The target is an SLH domain-containing protein from a Caldisericales bacterium. The binder, an antibody Fv, meets it where helical residues and adjoining loops form a shared surface.

Target sequence: MTYLEAAKAKLNYPLTDNAFTLALTDRGLTASADYSNCSAFQLAYADTIMTLIHSPNVSEGGYSISMSERDNLLKLAQGIYEANGASSPMPKPTAKFVQRW

Starting binder: VH: EVQLQESGPSLVKPSQTLSLTCSVTGDSISSGSWSWIRKFPGNKLEYMGYISALDVTVYHPSLKSRISITRDTSKNQYYLQLNSVTTEDTATYYCARLSDGYWGQGTSVTVSS VL: DIVLTQSPATLSVTPGDSVSLSCRASQSVDKHLHWYQQKSHESPRLLIKYATTLVSGIPSRFSGSGSGTDFTLSINSVETEDFGMYFCQQDRKNPTTFGGGTKLEIK

The two are predicted to dock like this:
């Protein structure tokens, strides 16, 4: 089983082969190489989750993610980053803190 | 033909911060993973860490408290900052894209009074 | 950290000899083991990726074998340009680590 095949199997969402390949190569993996659940693969999977839950194009593609599903995916990605010694998750676009009195 | 080139001071005093720049040509740093590696006297290599295309960093645990890797995609450069250096940080420092084996020439850094 | 132990530390040979360099991992790295050559005053040069895959532009006299914990870099008929340091690297598990190296030198 290749890294590309494994990525498609783990993240069951309508992403292209090129999107999965880019996530793998951004972590230094060869998509056609033999799969191992290495640190780079786990981090590439978390990167893909973060792109998915912050992308408006998923909704425009006729696929939507519930608010609770989005929260679960965020927690999963954060746990993967921490387990692999990675920094904080990618910053959210445009988020501002609500000021309280 | 991706090329990486390290630049920065060759001499740093103990307790100061070592700051190095990697300038990249032939490809954009907006994708891929971009590493810093050092080679100690005696030919021992140590992987220091990397910054990914999503600005996620991964650091060697022994360096985590004093290392910072950052990038500026508009300049196509990424950076190493190593705080509180000692003579044990004397090494040749390399920037690299390890996935396909592109390394800079290396820059020799001595930490000495 | 996964420790990579290379042996022998030094290997003295005559050009034309065939040699094998060993790298042993303290735990399985599957096929996440890569081989580099570094000559004096040069940057490391990637030879073999994923234990067995020869990098484009590397002479076919170089080959790699192994999986899990025991790996071998082989050079069939050493040429004068092959003398230098050789080291293995694993990226199966963070932090990425390097072996201590094998010096290939002329007898």
């Amino acid at each position: 089983m290749t890294y590309l095949e494994a990525a498609k199997a783990k993240l069951n969402y309508p992403l292209t082969d090129n999107a999965f390949t880019l996530a793998l190569t951004d972590r230094g993996l060869t998509a056609s190489a033999d799969y191992s659940n290495c640190s780079a693969f786990q981090l590439a999977y978390a990167d893909t989750i973060m792109t998915l839950i912050h992308s408006p194009n998923v909704s425009e593609g006729g696929y939507s993610i519930s608010m609770s599903e989005r929260d679960n995916l965020l927690k999963l990605a954060q746990g993967i980053y921490e387990a692999n010694g990675a920094s904080s998750p990618m910053p959210k676009p445009t988020a501002k803190f609500v000021q309280r009195w | 033909e991706v090329q990486l080139q390290e630049s920065g001071p060759s001499l740093v005093k103990p307790s100061q911060t070592l700051s190095l720049t990697c300038s990249v040509t032939g490809d954009s740093i907006s994708s891929g993973s971009w590493s810093w590696i050092r080679k100690f006297p005696g030919n021992k290599l140590e992987y220091m860490g990397y910054i990914s295309a999503l600005d996620v960093t991964v650091y060697h645990p022994s360096l985590k408290s004093r290392i910072s890797i950052t990038r500026d995609t508009s300049k196509n450069q990424y950076y190493l900052q190593l705080n509180s250096v000692t003579t044990e940080d004397t090494a040749t420092y390399y920037c690299a894209r390890l996935s396909d084996g592109y390394w800079g020439q290396g820059t020799s850094v001595t930490v000495s009074s | 950290d996964i420790v990579l132990t290379q042996s022998p530390a030094t290997l003295s040979v005559t050009p034309g000899d065939s040699v094998s360099l060993s790298c042993r991992a303290s735990q399985s790295v599957d096929k996440h083991l890569h081989w580099y050559q570094q000559k004096s005053h040069e940057s490391p040069r990637l030879l073999i990726k994923y234990a067995t895959t020869l990098v484009s532009g590397i002479p076919s006299r170089f080959s790699g074998s192994g999986s899990g914990t025991d790996f071998t870099l082989s050079i069939n008929s050493v040429e004068t340009e092959d003398f230098g340091m050789y080291f293995c690297q694993q990226d199966r598990k963070n932090p990425t680590t390097f072996g201590g190296g094998t010096k290939l030198e002329i007898k």

The site includes target residues Thr25 to Leu29, Ser36 to Ser39, Leu43, Asp47, Tyr81 and Asn84 to Ser87. Numbering is sequential along each chain, and binder residues are marked heavy-chain or light-chain. All structures and changes in binding here are computed, not measured. Each mutant is compared with the parent, the best design so far.

Would heavy-chain Ser31Thr/Ser52Gly strengthen the binder's grip? The serines graze target Asp26 and Arg27, respectively.

Prediction: No, it weakens the grip. The threonine brushes target Leu22 and Asp26, the glycine makes no steady contact, and heavy-chain Ala53 leaves Asp26. Glycine may loosen CDR-H2, but neither change is tested alone.

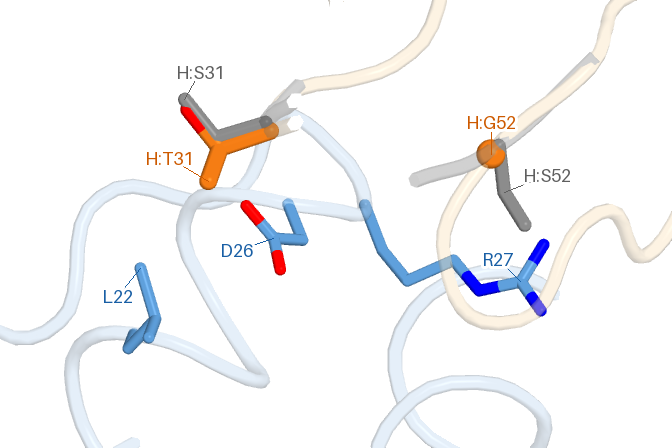
Heavy-chain Ser31Thr/Ser52Gly near target Leu22, Asp26 and Arg27, with old side chains gray, new ones orange and target residues blue. Dashes in these pictures mark polar contacts in a single prediction; the description keeps to bonds found in a majority of the models.

Explain what light-chain Asn94Asp does to binding. This CDR-L3 asparagine rests on target Ser39, hydrogen-bonds to it through its backbone, and also bonds to the Asn84 backbone.

Prediction: It severely impairs binding. No reliable bound arrangement emerges. Aspartate has nearly the same shape, so the likely problem is a negative charge drawn out of water into the interface.

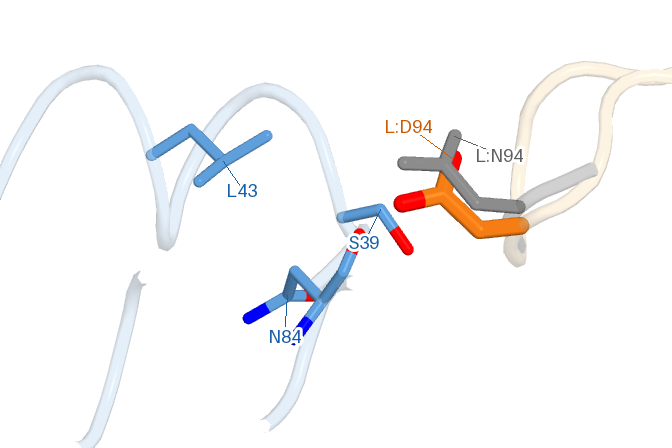
Light-chain Asn94Asp, overlaid on the parent's pose, with target Ser39, Leu43 and Asn84.

What happens to binding in the light-chain Arg92Met mutant? The arginine hydrogen-bonds to target Ser36 and the Asn37 backbone, lies against Cys38, and pairs backbones with Ser39.

Prediction: It likely goes up sharply, and this mutant becomes the parent. Methionine keeps the Cys38 and Ser39 contacts while giving up the other two bonds. A flexible, nonpolar side chain probably suits Cys38 without the cost of partly burying a charge.

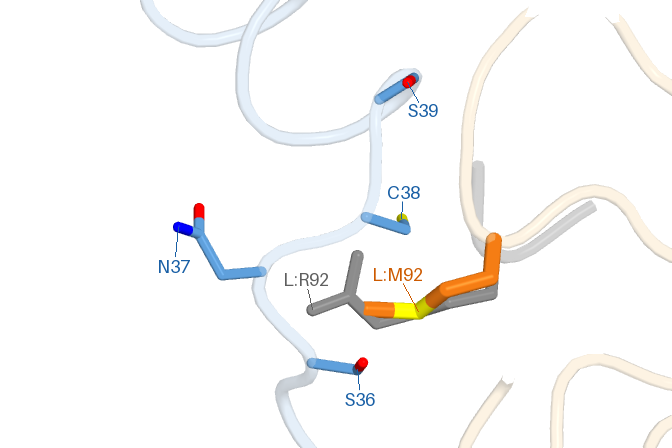
Light-chain Arg92Met with target Ser36, Asn37, Cys38 and Ser39.

If the binder carried heavy-chain Tyr59Phe/light-chain Lys93Arg, would binding get stronger? The tyrosine only skims target Gly85, and the lysine Ser39.

Prediction: No, binding would stay about the same, so the parent stands. Phenylalanine still skims Gly85, and arginine bonds to the Asn37 backbone. These conservative changes may be too peripheral to matter.

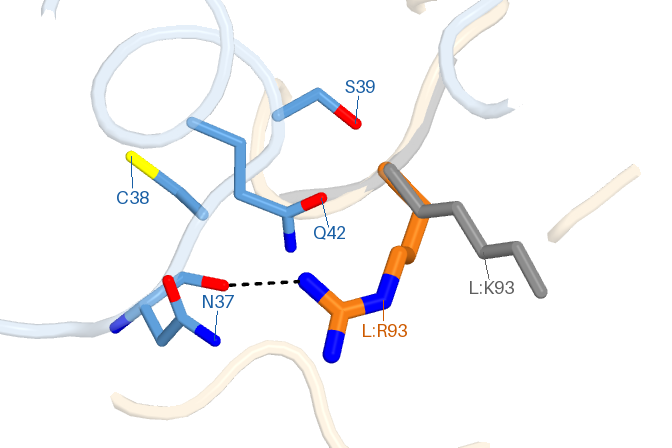
Light-chain Lys93Arg with target Asn37, Cys38, Ser39 and Gln42.

Up, down, or flat: binding after heavy-chain Gly32Asp? This CDR-H1 glycine hydrogen-bonds through its backbone to target Asp26.

Prediction: Up, and the change is kept. The backbone bond persists, while heavy-chain Leu98 settles against target Arg27 and Gly28 and heavy-chain Ser99 eases off Gly28. The aspartate adds no contact of its own, so any benefit seems indirect.

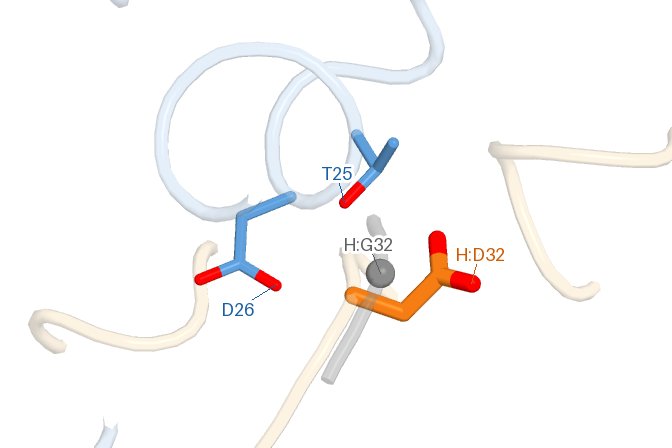
Heavy-chain Gly32Asp with target Thr25 and Asp26.

After heavy-chain Ser52Glu/Leu54Glu, does the binder bind more or less avidly? The serine grazes target Arg27, and the leucine lies against Asp47.

Prediction: Far less avidly, it seems, with no dependable docking. Two new negative charges near target Asp26 and Asp47 plausibly cause repulsion, though their separate effects are unknown.

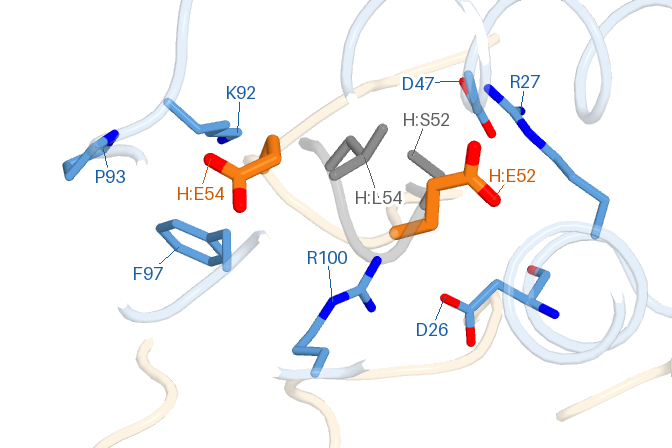
Heavy-chain Ser52Glu/Leu54Glu, overlaid on the parent's pose, with target residues including Asp26, Arg27 and Asp47.

Would heavy-chain Ser30Tyr tighten the binder's hold? The serine's backbone hydrogen-bonds to Arg100, near the target's C-terminus.

Prediction: No, binding stays roughly where it was, and the serine is retained. Tyrosine merely brushes target Gln99 and Arg100, suggesting that the lost bond contributes little.

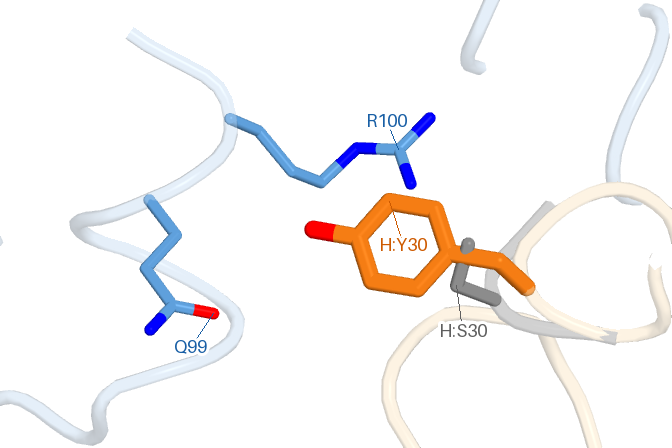
Heavy-chain Ser30Tyr with target Gln99 and Arg100.

Explain how light-chain Met92Pro affects binding. The methionine sits on target Cys38 and pairs backbones with Ser39.

Prediction: It greatly impairs binding. Proline keeps both contacts, but heavy-chain Ser33 loses its backbone pairing with target Asp26, and heavy-chain Ala53 and Val56 pull away from Asp26 and Arg27. The rigid ring may reshape CDR-L3 and shift the whole Fv.

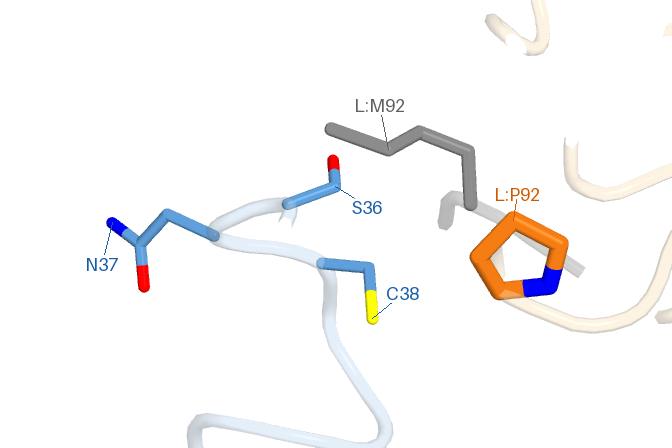
Light-chain Met92Pro with target Ser36, Asn37 and Cys38.

What happens to binding with light-chain Asp91Asn? The aspartate makes only glancing contact with target Cys38.

Prediction: It likely goes down. Asparagine has no steady target contact, and packing is lost elsewhere at target Asp26, Arg27 and Ser36. The aspartate may support the binder's own shape, but its contacts do not explain the result.

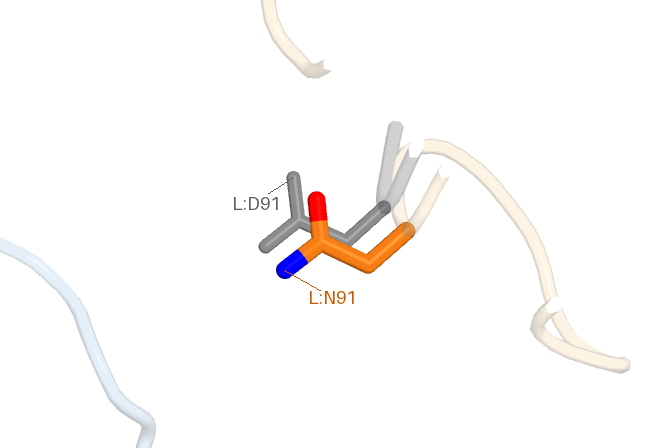
Light-chain Asp91Asn, with no target residue near enough to draw.

If the binder carried heavy-chain Tyr50Glu/Ser99Asn, would its binding get stronger? The tyrosine hydrogen-bonds to target Arg27, and the serine, in CDR-H3, grazes Thr25 and Gly28.

Prediction: Yes, it would get stronger, and both changes pass into the parent. Glutamate forms a salt bridge with Arg27, and asparagine nestles against Gly28, which heavy-chain Leu98 vacates. Charge pairing is an appealing explanation, although either change could contribute.

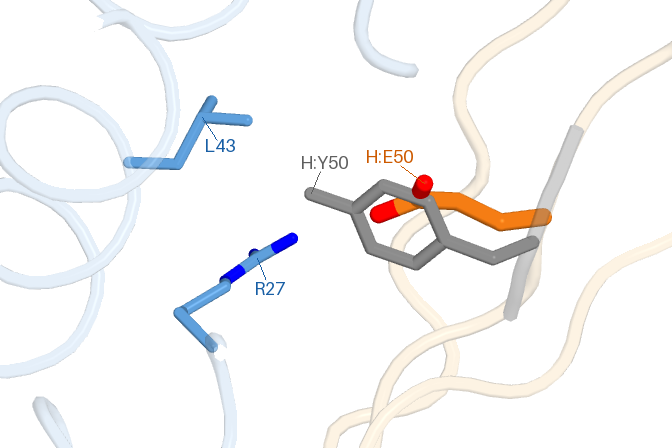
Heavy-chain Tyr50Glu with target Arg27 and Leu43.

Up, down, or flat: binding after heavy-chain Asp32Val/Tyr59Arg? The aspartate's backbone bonds to target Asp26, with the two negative charges now close together. The tyrosine pairs backbones with Gly85.

Prediction: Flat, so the parent stays. Both backbone bonds survive, and removing the like-charge pairing brings no net gain. These positions appear to bind mainly through the backbone.

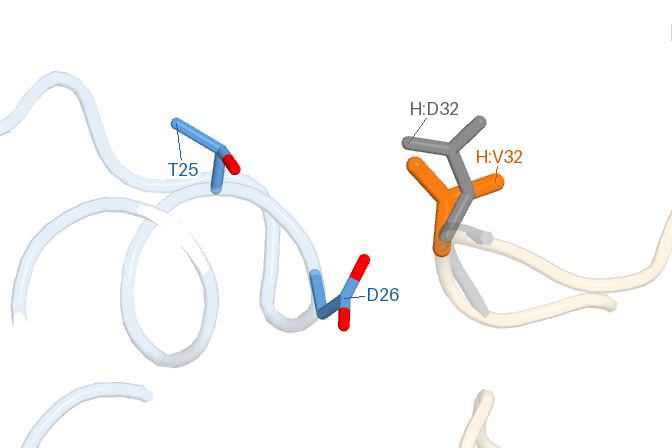
Heavy-chain Asp32Val with target Thr25 and Asp26.

After heavy-chain Ser52Tyr/light-chain Met92Trp, is binding more or less avid? The serine lightly touches target Arg27, while the methionine holds Cys38 and Ser39.

Prediction: Much less avid, it seems. Tyrosine presses on Arg27 and tryptophan spreads across Ser36 to Cys38, but the heavy-chain Glu50 salt bridge disappears. The added bulk probably displaces better contacts, and either ring could be responsible.

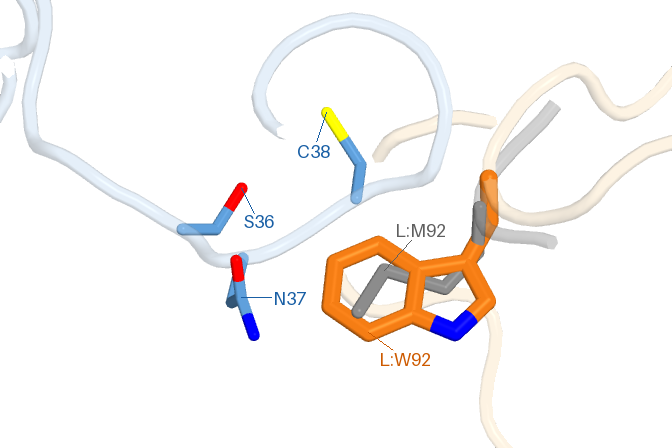
Light-chain Met92Trp with target Ser36, Asn37 and Cys38.

Would heavy-chain Asp32Gly/Tyr59Phe strengthen the grip? The old residues make backbone bonds to target Asp26 and Gly85, respectively.

Prediction: No, binding stays about level, and neither change is kept. Glycine preserves the Asp26 bond, while phenylalanine only skims Gly85. The aspartate's earlier advantage does not show here, so it may depend on the surrounding sequence.

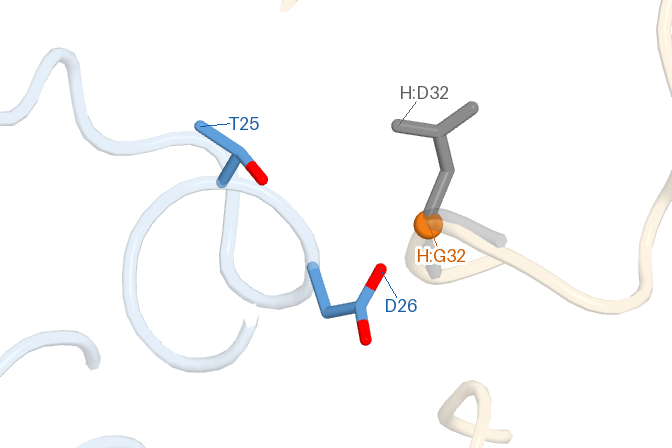
Heavy-chain Asp32Gly with target Thr25 and Asp26.

Explain what light-chain Asn94Leu does to binding. The asparagine contacts target Ser39 and hydrogen-bonds to the Asn84 backbone.

Prediction: It leaves binding essentially unchanged, and the parent stands. Leucine keeps the packing and backbone bond at Ser39 but loses the Asn84 bond. That bond therefore looks dispensable, which points to charge as the trouble with aspartate here.

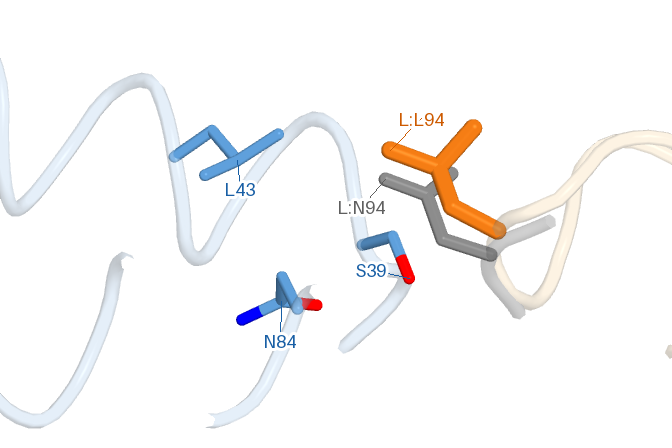
Light-chain Asn94Leu with target Ser39, Leu43 and Asn84.

What happens to binding in the heavy-chain Glu50Arg mutant? The glutamate forms a salt bridge with target Arg27.

Prediction: It likely goes down. The new arginine loses the bridge and just brushes target Leu43. Since tyrosine and glutamate both bond to Arg27, this position appears to favor a partner for that positive charge.

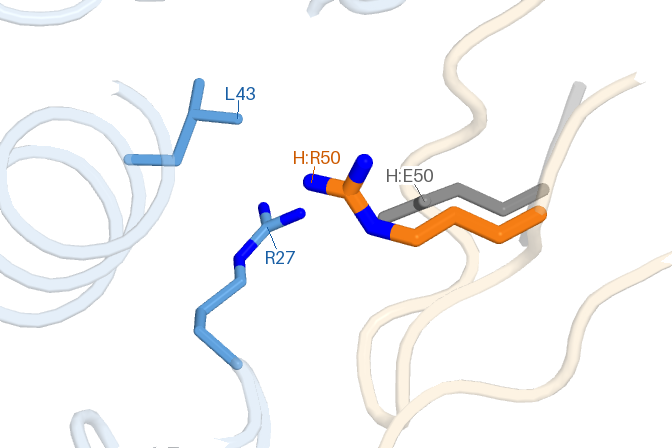
Heavy-chain Glu50Arg with target Arg27 and Leu43.

The best design carries heavy-chain Gly32Asp/Tyr50Glu/Ser99Asn and light-chain Arg92Met. It is predicted to bind far better than the start, with a confidently modelled interface.

Final binder: VH: EVQLQESGPSLVKPSQTLSLTCSVTGDSISSDSWSWIRKFPGNKLEYMGEISALDVTVYHPSLKSRISITRDTSKNQYYLQLNSVTTEDTATYYCARLNDGYWGQGTSVTVSS VL: DIVLTQSPATLSVTPGDSVSLSCRASQSVDKHLHWYQQKSHESPRLLIKYATTLVSGIPSRFSGSGSGTDFTLSINSVETEDFGMYFCQQDMKNPTTFGGGTKLEIK

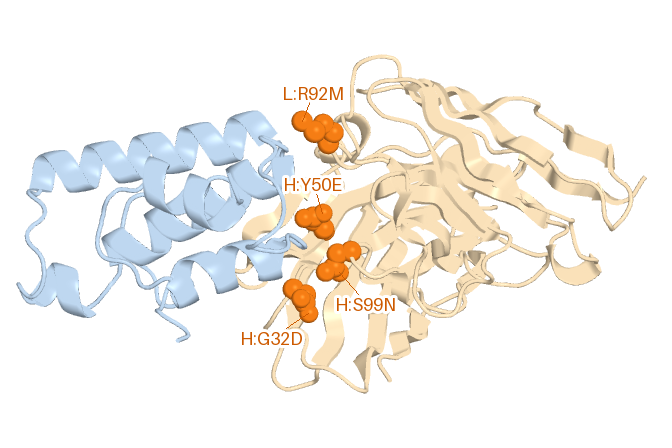
The final complex, with the target pale blue, the binder pale orange and side chains that differ from the start as orange spheres.

Against this target, the predictions favor flexible, nonpolar methionine at light-chain 92 to cover target Cys38, and glutamate at heavy-chain 50 facing Arg27, accompanied by heavy-chain Asn99 on Gly28. Light-chain 94 does best uncharged, as asparagine or leucine, and light-chain 91 prefers aspartate to asparagine. Backbone hydrogen bonds carry much of the remaining interface: heavy-chain 32 and 33 to target Asp26, heavy-chain Thr57 to Ser87, and light-chain 92 and 94 to Ser39. Heavy-chain 30, 32 and 59 tolerate varied side chains.

The predictions disfavor proline or arginine at light-chain 92, aspartate at light-chain 94 and arginine at heavy-chain 50. They also argue against paired glutamates at heavy-chain 52 and 54, and paired large rings at heavy-chain 52 and light-chain 92. Every mutant that replaces heavy-chain Ser52 fares worse, though always alongside another change, so keeping that serine is the cautious choice.